Fitting a minibinder to a UPF0102 protein

An exposed patch of leucines and aromatic rings poses a chemical problem: a binder must shield it from water while satisfying the polar groups around it. Here the patch lay across a helix, a strand and nearby loops of the UPF0102 protein NCTC13150_00934 from Urinicoccus. All structures and outcomes below were computed, and none was measured in a laboratory.

Target sequence: MNHISFGARGEEIAANYLSNLGYKILRRNYKNSIGELDIIALDGITLVVVEVKTRKNDRYGHAFEAVHESKQRKIKDTTLLFLQEEGNRFLECRFDVIEVYPYREKQCNHFIDAFW

Starting binder, 94 residues: MAEAVVVVAAYDARRGVARIYAYDEDDFRRGRFDRPRGTWTAVFDARGEPTIDVTADDPRTLRALRDFFALLLPAFRALPRRRRGLQARTVTLR

A model of the two together, with the target as the first chain:
Amino acid sequence: MNHISFGARGEEIAANYLSNLGYKILRRNYKNSIGELDIIALDGITLVVVEVKTRKNDRYGHAFEAVHESKQRKIKDTTLLFLQEEGNRFLECRFDVIEVYPYREKQCNHFIDAFW
Amino acid sequence: MAEAVVVVAAYDARRGVARIYAYDEDDFRRGRFDRPRGTWTAVFDARGEPTIDVTADDPRTLRALRDFFALLLPAFRALPRRRRGLQARTVTLR
Repeated sequence: MNHISFGARGEEIAANYLSNLGYKILRRNYKNSIGELDIIALDGITLVVVEVKTRKNDRYGHAFEAVHESKQRKIKDTTLLFLQEEGNRFLECRFDVIEVYPYREKQCNHFIDAFW
Repeated sequence: MAEAVVVVAAYDARRGVARIYAYDEDDFRRGRFDRPRGTWTAVFDARGEPTIDVTADDPRTLRALRDFFALLLPAFRALPRRRRGLQARTVTLR
């Protein structure tokens, strides 16, 4: 019951944000033998893998903060196995980042095509 | 009996570059991507003509890369500029 983490709340906020934009959520908290993906969604025909960063009132919050190169690699590799499992039915693929601030009026900063 | 590889394609339409890698199934499943059995790189010019650079450990791997590139070529050309694609497929070596 009390195991809902700060991050899990952030991921729910991000998923709702994407749904409200018209994305179709395919998976949340997807895992395979390689790694984990926070949200897998469709923006039209484009498969979008979304990394969610949940932040309180981070004093560094608005400075550029890229996903580390090793994490980017892990996300891409995990996505490759997902794509094989799905029979390669997705032609386009994109990697986004959403920063979630649960206690702000504007809760989501969405960085489209954040890495490749 | 029949040996298989996983062929992985990454295409970046903005750069006009497609890269295809062949991995042992076990390596792919474990996420070990540092030692492909072969690599096929296509760089497309303004007319859509590719220049190919290929390395492969053996002729069957070379054929798998070539066949996968041929299969995906129409899709690579159909991608809008600034778009990217990834695919991964298990292929039986012949």

At the start, binder Val8, Phe28, Phe33 and Leu86 gathered around Leu80 on the target's helix. The binder's fifth strand, which carried Leu86, also hydrogen-bonded to the target's backbone through Arg84. This design was the first running best.

The binder with tyrosine 11 to tryptophan and alanine 88 to methionine was predicted to roughly match the running best, and was set aside. Trp11, in the first strand, reached target Leu91, where tyrosine had only grazed target Trp116. Met88 kept alanine's backbone hydrogen bond to target Asn88 and added packing against target Leu80, Leu83 and Gln84. However, binder Leu86 lost target Phe95 and binder Thr90 lost its bond to target Gln84, perhaps offsetting the gains.

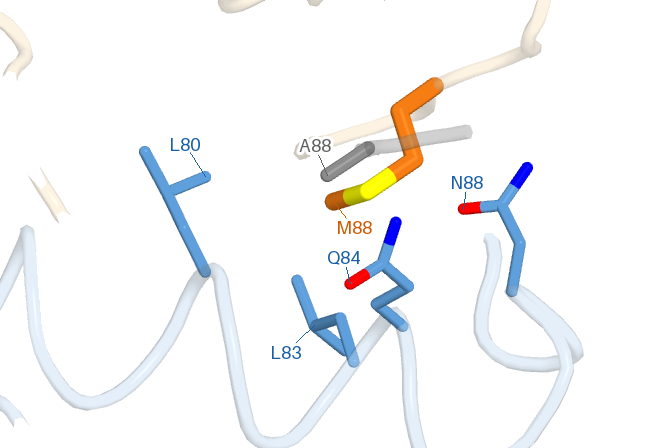
Alanine 88 to methionine near target Leu80, Leu83, Gln84 and Asn88, with the old side chain gray, the new one orange and target residues blue. The close-ups each come from a single predicted structure, whose polar contacts are dashed; some don't hold up in repeat predictions, and the text doesn't count them.

On the next prediction, leucine 86 to glutamate would make binding much weaker. Leucine had nestled among target Leu80, Leu83, Phe95 and Trp116, whereas the mutant had no reliable pose. Burying a carboxylate among such nonpolar groups probably cost too much lost hydration.

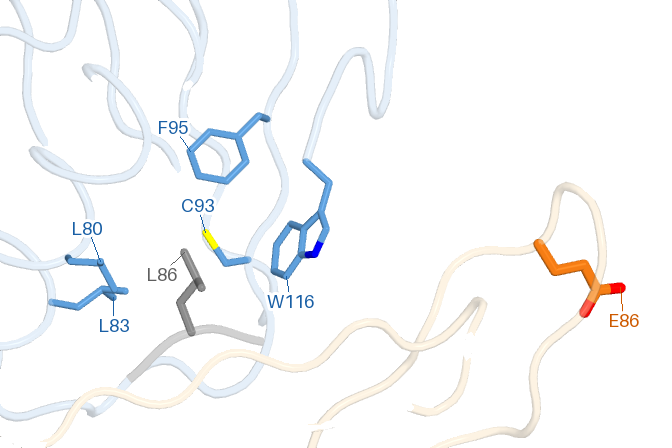
Leucine 86 to glutamate, overlaid on the earlier pose, with target Leu80, Leu83, Phe95 and Trp116.

Predicted binding by the mutant with phenylalanine 69 to tyrosine and glutamine 87 to tyrosine trailed that of the running best. Phe69, in the second helix, had made no lasting target contact, while Gln87 had rested against target Asn88. The new pose was uncertain, and neither change could be singled out.

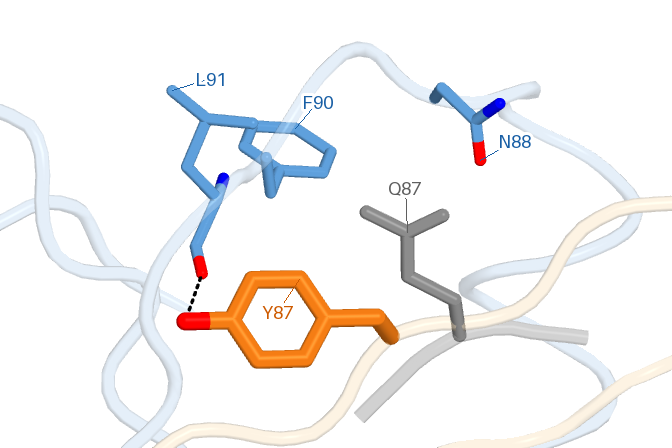
Glutamine 87 to tyrosine beside target Asn88, Phe90 and Leu91.

The binder with phenylalanine 33 to leucine and leucine 79 to methionine was predicted to outbind the running best, and replaced it. Both changes lay in loops. Leu33 kept the contact with target Asp77 but gave up target Leu80, which binder Ala88 now touched. Met79 lay against target Glu92, where leucine had only brushed target Leu91. Binder Arg83 also gained a salt bridge to target Glu92 and a hydrogen bond to target Thr46. These polar pairings may have helped, but the credit belonged to both changes jointly.

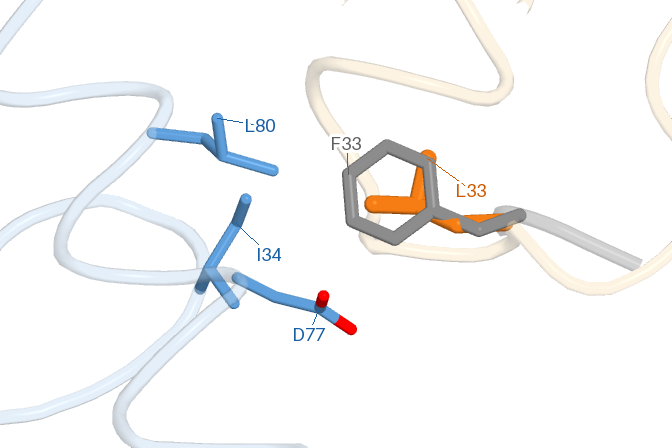
Phenylalanine 33 to leucine near target Ile34, Asp77 and Leu80.

According to the model, phenylalanine 28 to threonine with leucine 86 to tyrosine would make binding far weaker. No dependable pose emerged. Phe28, in the first helix, had covered target Leu80 and Leu81, a surface that small, polar threonine would struggle to shield. Tyrosine, meanwhile, brought a ring and a hydroxyl to leucine's nonpolar pocket. Either could have been responsible.

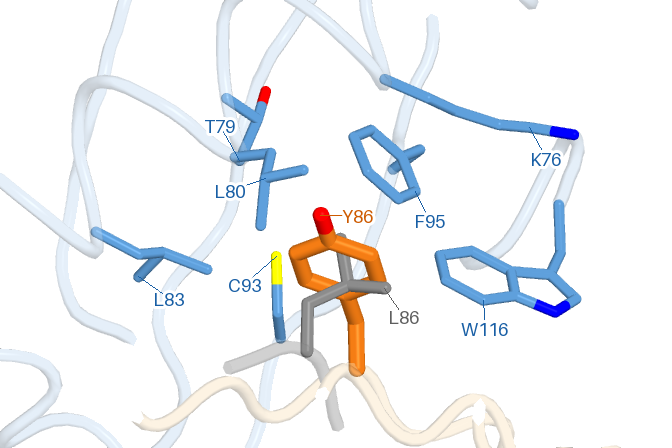
Leucine 86 to tyrosine among target Leu80, Leu83, Phe95 and Trp116.

Computed binding by the mutant with proline 80 to asparagine and leucine 86 to phenylalanine fell far behind the running best. The binder's loop proline had scarcely met target Glu92, though it may have stiffened the backbone. Phenylalanine kept position 86 hydrophobic but altered its shape. With the pose unresolved, the two effects could not be separated here.

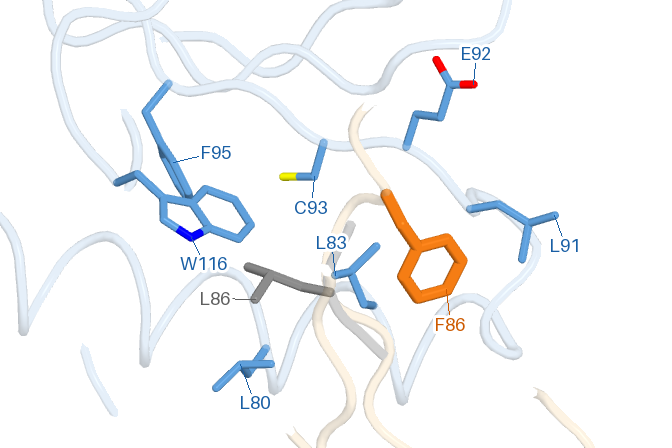
Leucine 86 to phenylalanine, overlaid on the earlier pose, near target Leu80, Leu83, Phe95 and Trp116.

The binder with arginine 84 to phenylalanine and glutamine 87 to histidine was expected to underperform the running best badly, and could not be placed with confidence. Arg84 had paired its backbone with target Cys93, lain against target Trp116 and formed a salt bridge with target Asp113. Phenylalanine could not supply that charge, although histidine, replacing a neighbor of target Asn88, may have shared the blame.

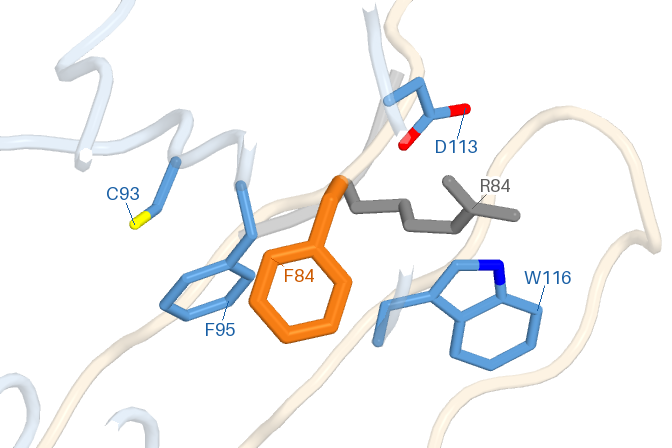
Arginine 84 to phenylalanine near target Cys93, Phe95, Asp113 and Trp116.

Glutamine 87 to arginine, on its own, was predicted to make binding much weaker. The glutamine had sat by the target loop containing Asn88, and the mutant found no convincing pose. A long, charged side chain may have fitted poorly there, but the contacts did not establish why.

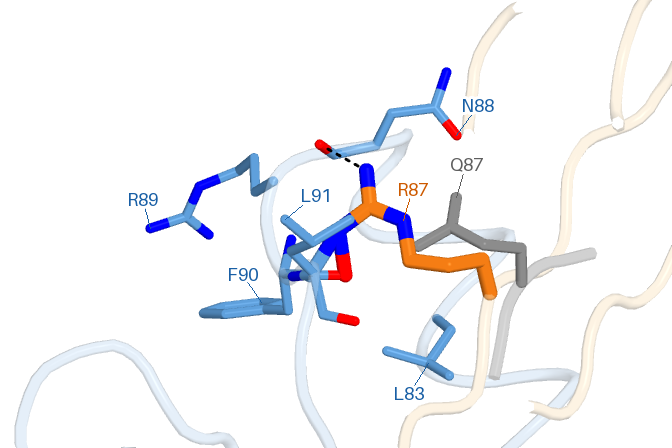
Glutamine 87 to arginine beside target Asn88, Arg89, Phe90 and Leu91.

Modelled binding by the glycine 85 to alanine mutant surpassed that of the running best, and it took over. Glycine had only skimmed the target, whereas alanine packed against target Leu91. Next door, binder Leu86 gained a backbone hydrogen bond to that leucine and a contact with target Cys93. Binder Phe28 reached target Gln84, though binder Ala88 lost its bond to target Asn88. Alanine restricts the backbone more than glycine does, so it plausibly steadied the fifth strand while adding nonpolar surface.

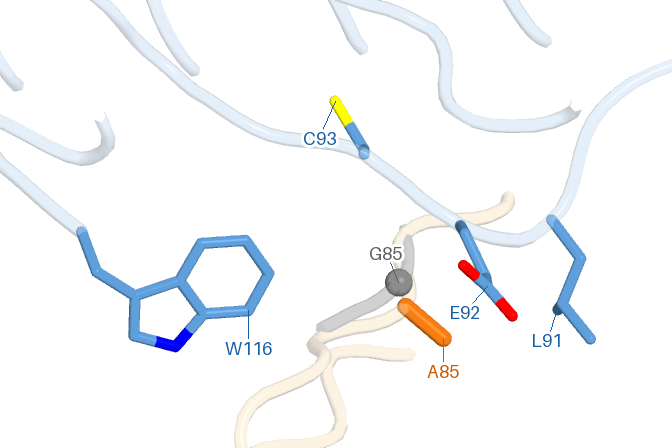
Glycine 85 to alanine near target Leu91, Glu92, Cys93 and Trp116.

The binder with alanine 88 to threonine was predicted to be about level with the running best, and was not kept. Alanine had touched target Leu80 and Gln84. Threonine retained the former, lost the latter and hydrogen-bonded to target Asn88. As with methionine earlier, this position seemed to accept different contacts without profiting from them.

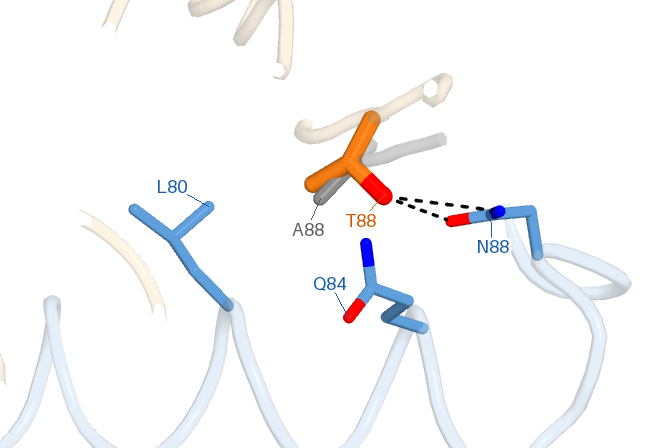
Alanine 88 to threonine with target Leu80, Gln84 and Asn88.

On its prediction, leucine 86 to phenylalanine alone would make binding far weaker. Leucine's packing, which now included target Cys93, and its backbone bond to target Leu91 gave way to an unsettled pose. Hydrophobicity was apparently not enough: the pocket seemed to suit a compact, branched chain better than a flat ring.

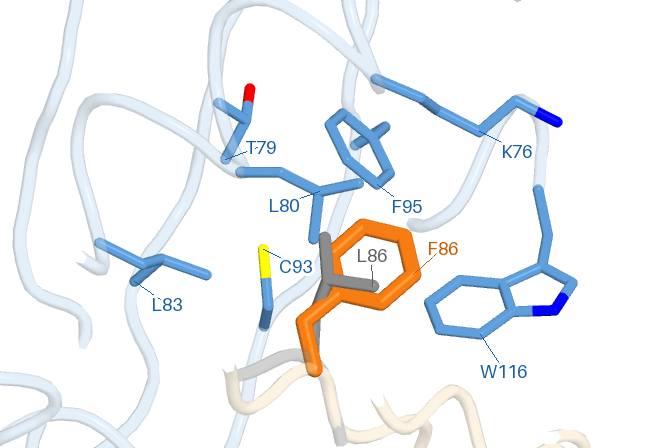
Leucine 86 to phenylalanine among target Leu80, Leu83, Cys93, Phe95 and Trp116.

Predicted binding by the mutant with methionine 79 to lysine and leucine 86 to glutamine lagged far behind the running best, with no trustworthy pose. Lysine might have paired with target Glu92, which methionine had touched. Glutamine, however, put a polar amide in the nonpolar pocket. The earlier substitutions there made it the likelier cause, without proving it.

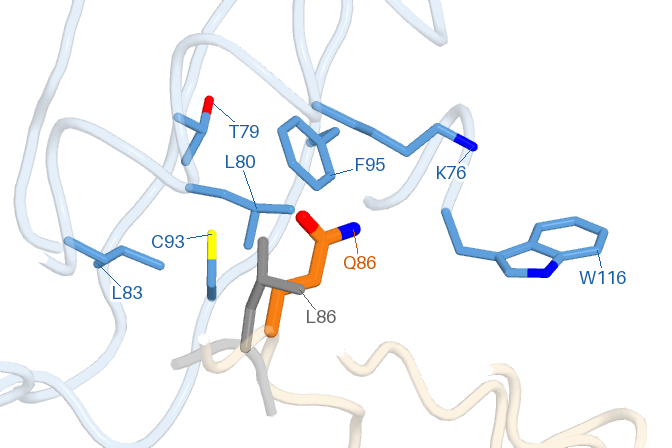
Leucine 86 to glutamine among target Leu80, Leu83, Cys93, Phe95 and Trp116.

The binder with tyrosine 11 to arginine was expected to underperform the running best. Both side chains merely grazed target Trp116, so the contacts offered no explanation. Since tryptophan had been tolerated in a paired change, an aromatic ring here may have supported the binder's own fold.

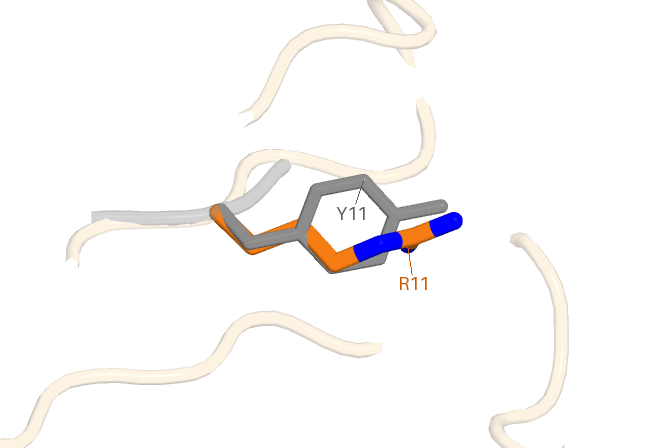
Tyrosine 11 to arginine, with no target residue close enough to be drawn.

In the model, valine 8 to threonine with arginine 82 to glycine would make binding stronger, and this mutant became the running best. Threonine, shaped much like valine, still met target Leu80 from the first strand. Loop position 82 had no persistent target contact before or after. Binder Leu86 gained target Thr79, while binder Arg83 lost its bond to target Thr46. Slightly better seating in the pocket was possible, but neither change was tested alone.

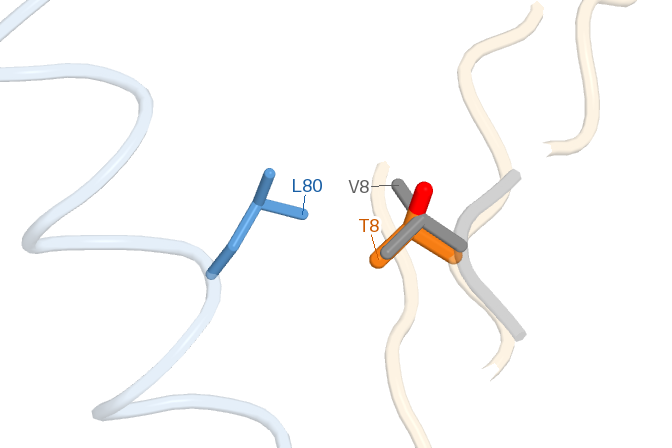
Valine 8 to threonine beside target Leu80.

Computed binding by the mutant with valine 6 to threonine and arginine 83 to tyrosine trailed the running best by a wide margin. Position 6 remained at the fringe of target Gln84. Tyrosine still lay against target Glu92 but could not form arginine's salt bridge. Binder Phe28, Met79 and Gln87 also lost contacts, despite new backbone bonds elsewhere. The missing charge pair was a plausible cause, though not an isolated one.

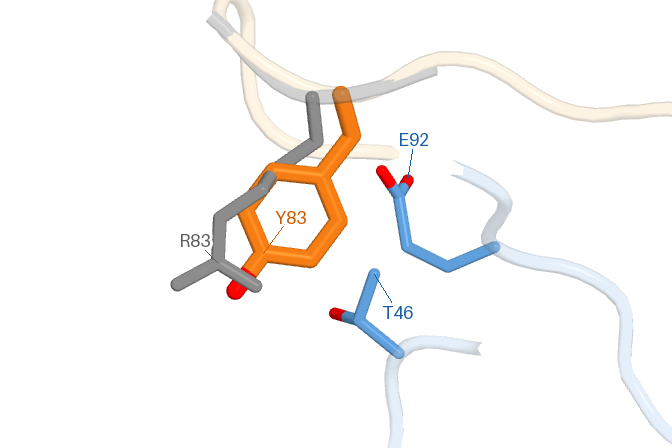
Arginine 83 to tyrosine near target Thr46 and Glu92.

The binder with leucine 72 to tyrosine and glutamine 87 to leucine was predicted to roughly match the running best, and was not adopted. Position 72, in the second helix, stayed peripheral. Gln87 had by now been hydrogen-bonding to the backbone of target Phe90, and leucine traded this for packing on target Leu91. Binder Arg89 lost its bond to target Asn88. Position 87 thus seemed able to accept a nonpolar side chain of modest size.

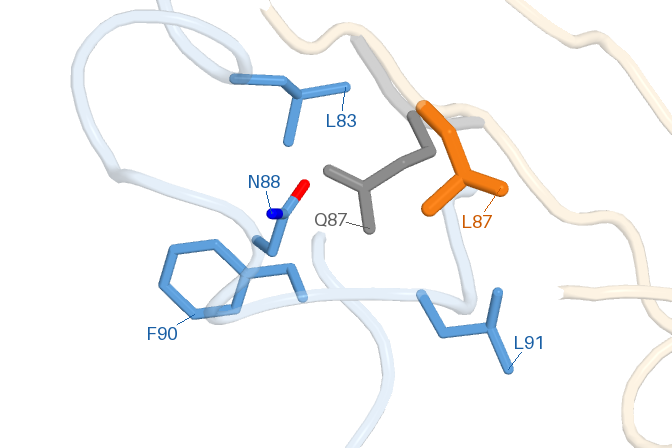
Glutamine 87 to leucine beside target Asn88, Phe90 and Leu91.

The best design overall therefore carried valine 8 to threonine, phenylalanine 33 to leucine, leucine 79 to methionine, arginine 82 to glycine and glycine 85 to alanine. It had a confidently modelled interface and was predicted to bind far better than the start.

Final binder: MAEAVVVTAAYDARRGVARIYAYDEDDFRRGRLDRPRGTWTAVFDARGEPTIDVTADDPRTLRALRDFFALLLPAFRAMPRGRRALQARTVTLR

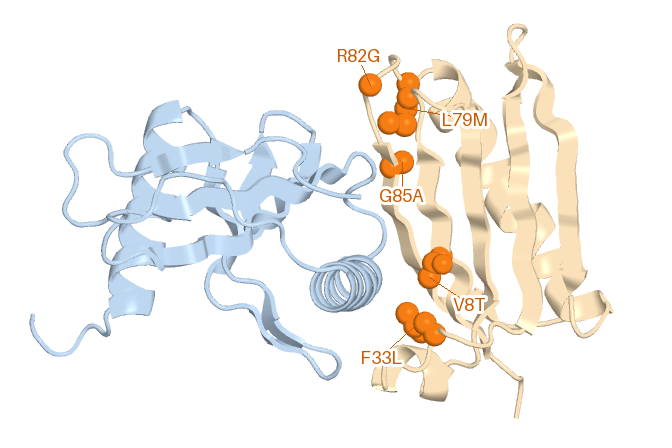
The final complex, with the target pale blue, the binder pale orange and the side chains that differ from the start as orange spheres.

Above all, the predictions favored leucine at binder position 86, in the pocket lined by target Leu80, Leu83, Cys93, Phe95 and Trp116. Every mutant with a charged, polar or aromatic replacement fared far worse. They also favored alanine over glycine at 85, in a strand whose backbone paired with target Leu91 and Cys93.

Around that core, on evidence from paired changes, they favored binder arginines at 83 and 84 facing target Glu92 and Asp113, and binder Phe28 covering the target's helix. Binder position 87 suited glutamine or leucine, with arginine to be avoided and rings suspect, while position 11 preferred an aromatic side chain to arginine. At 88, alanine sufficed, and larger side chains brought no predicted gain.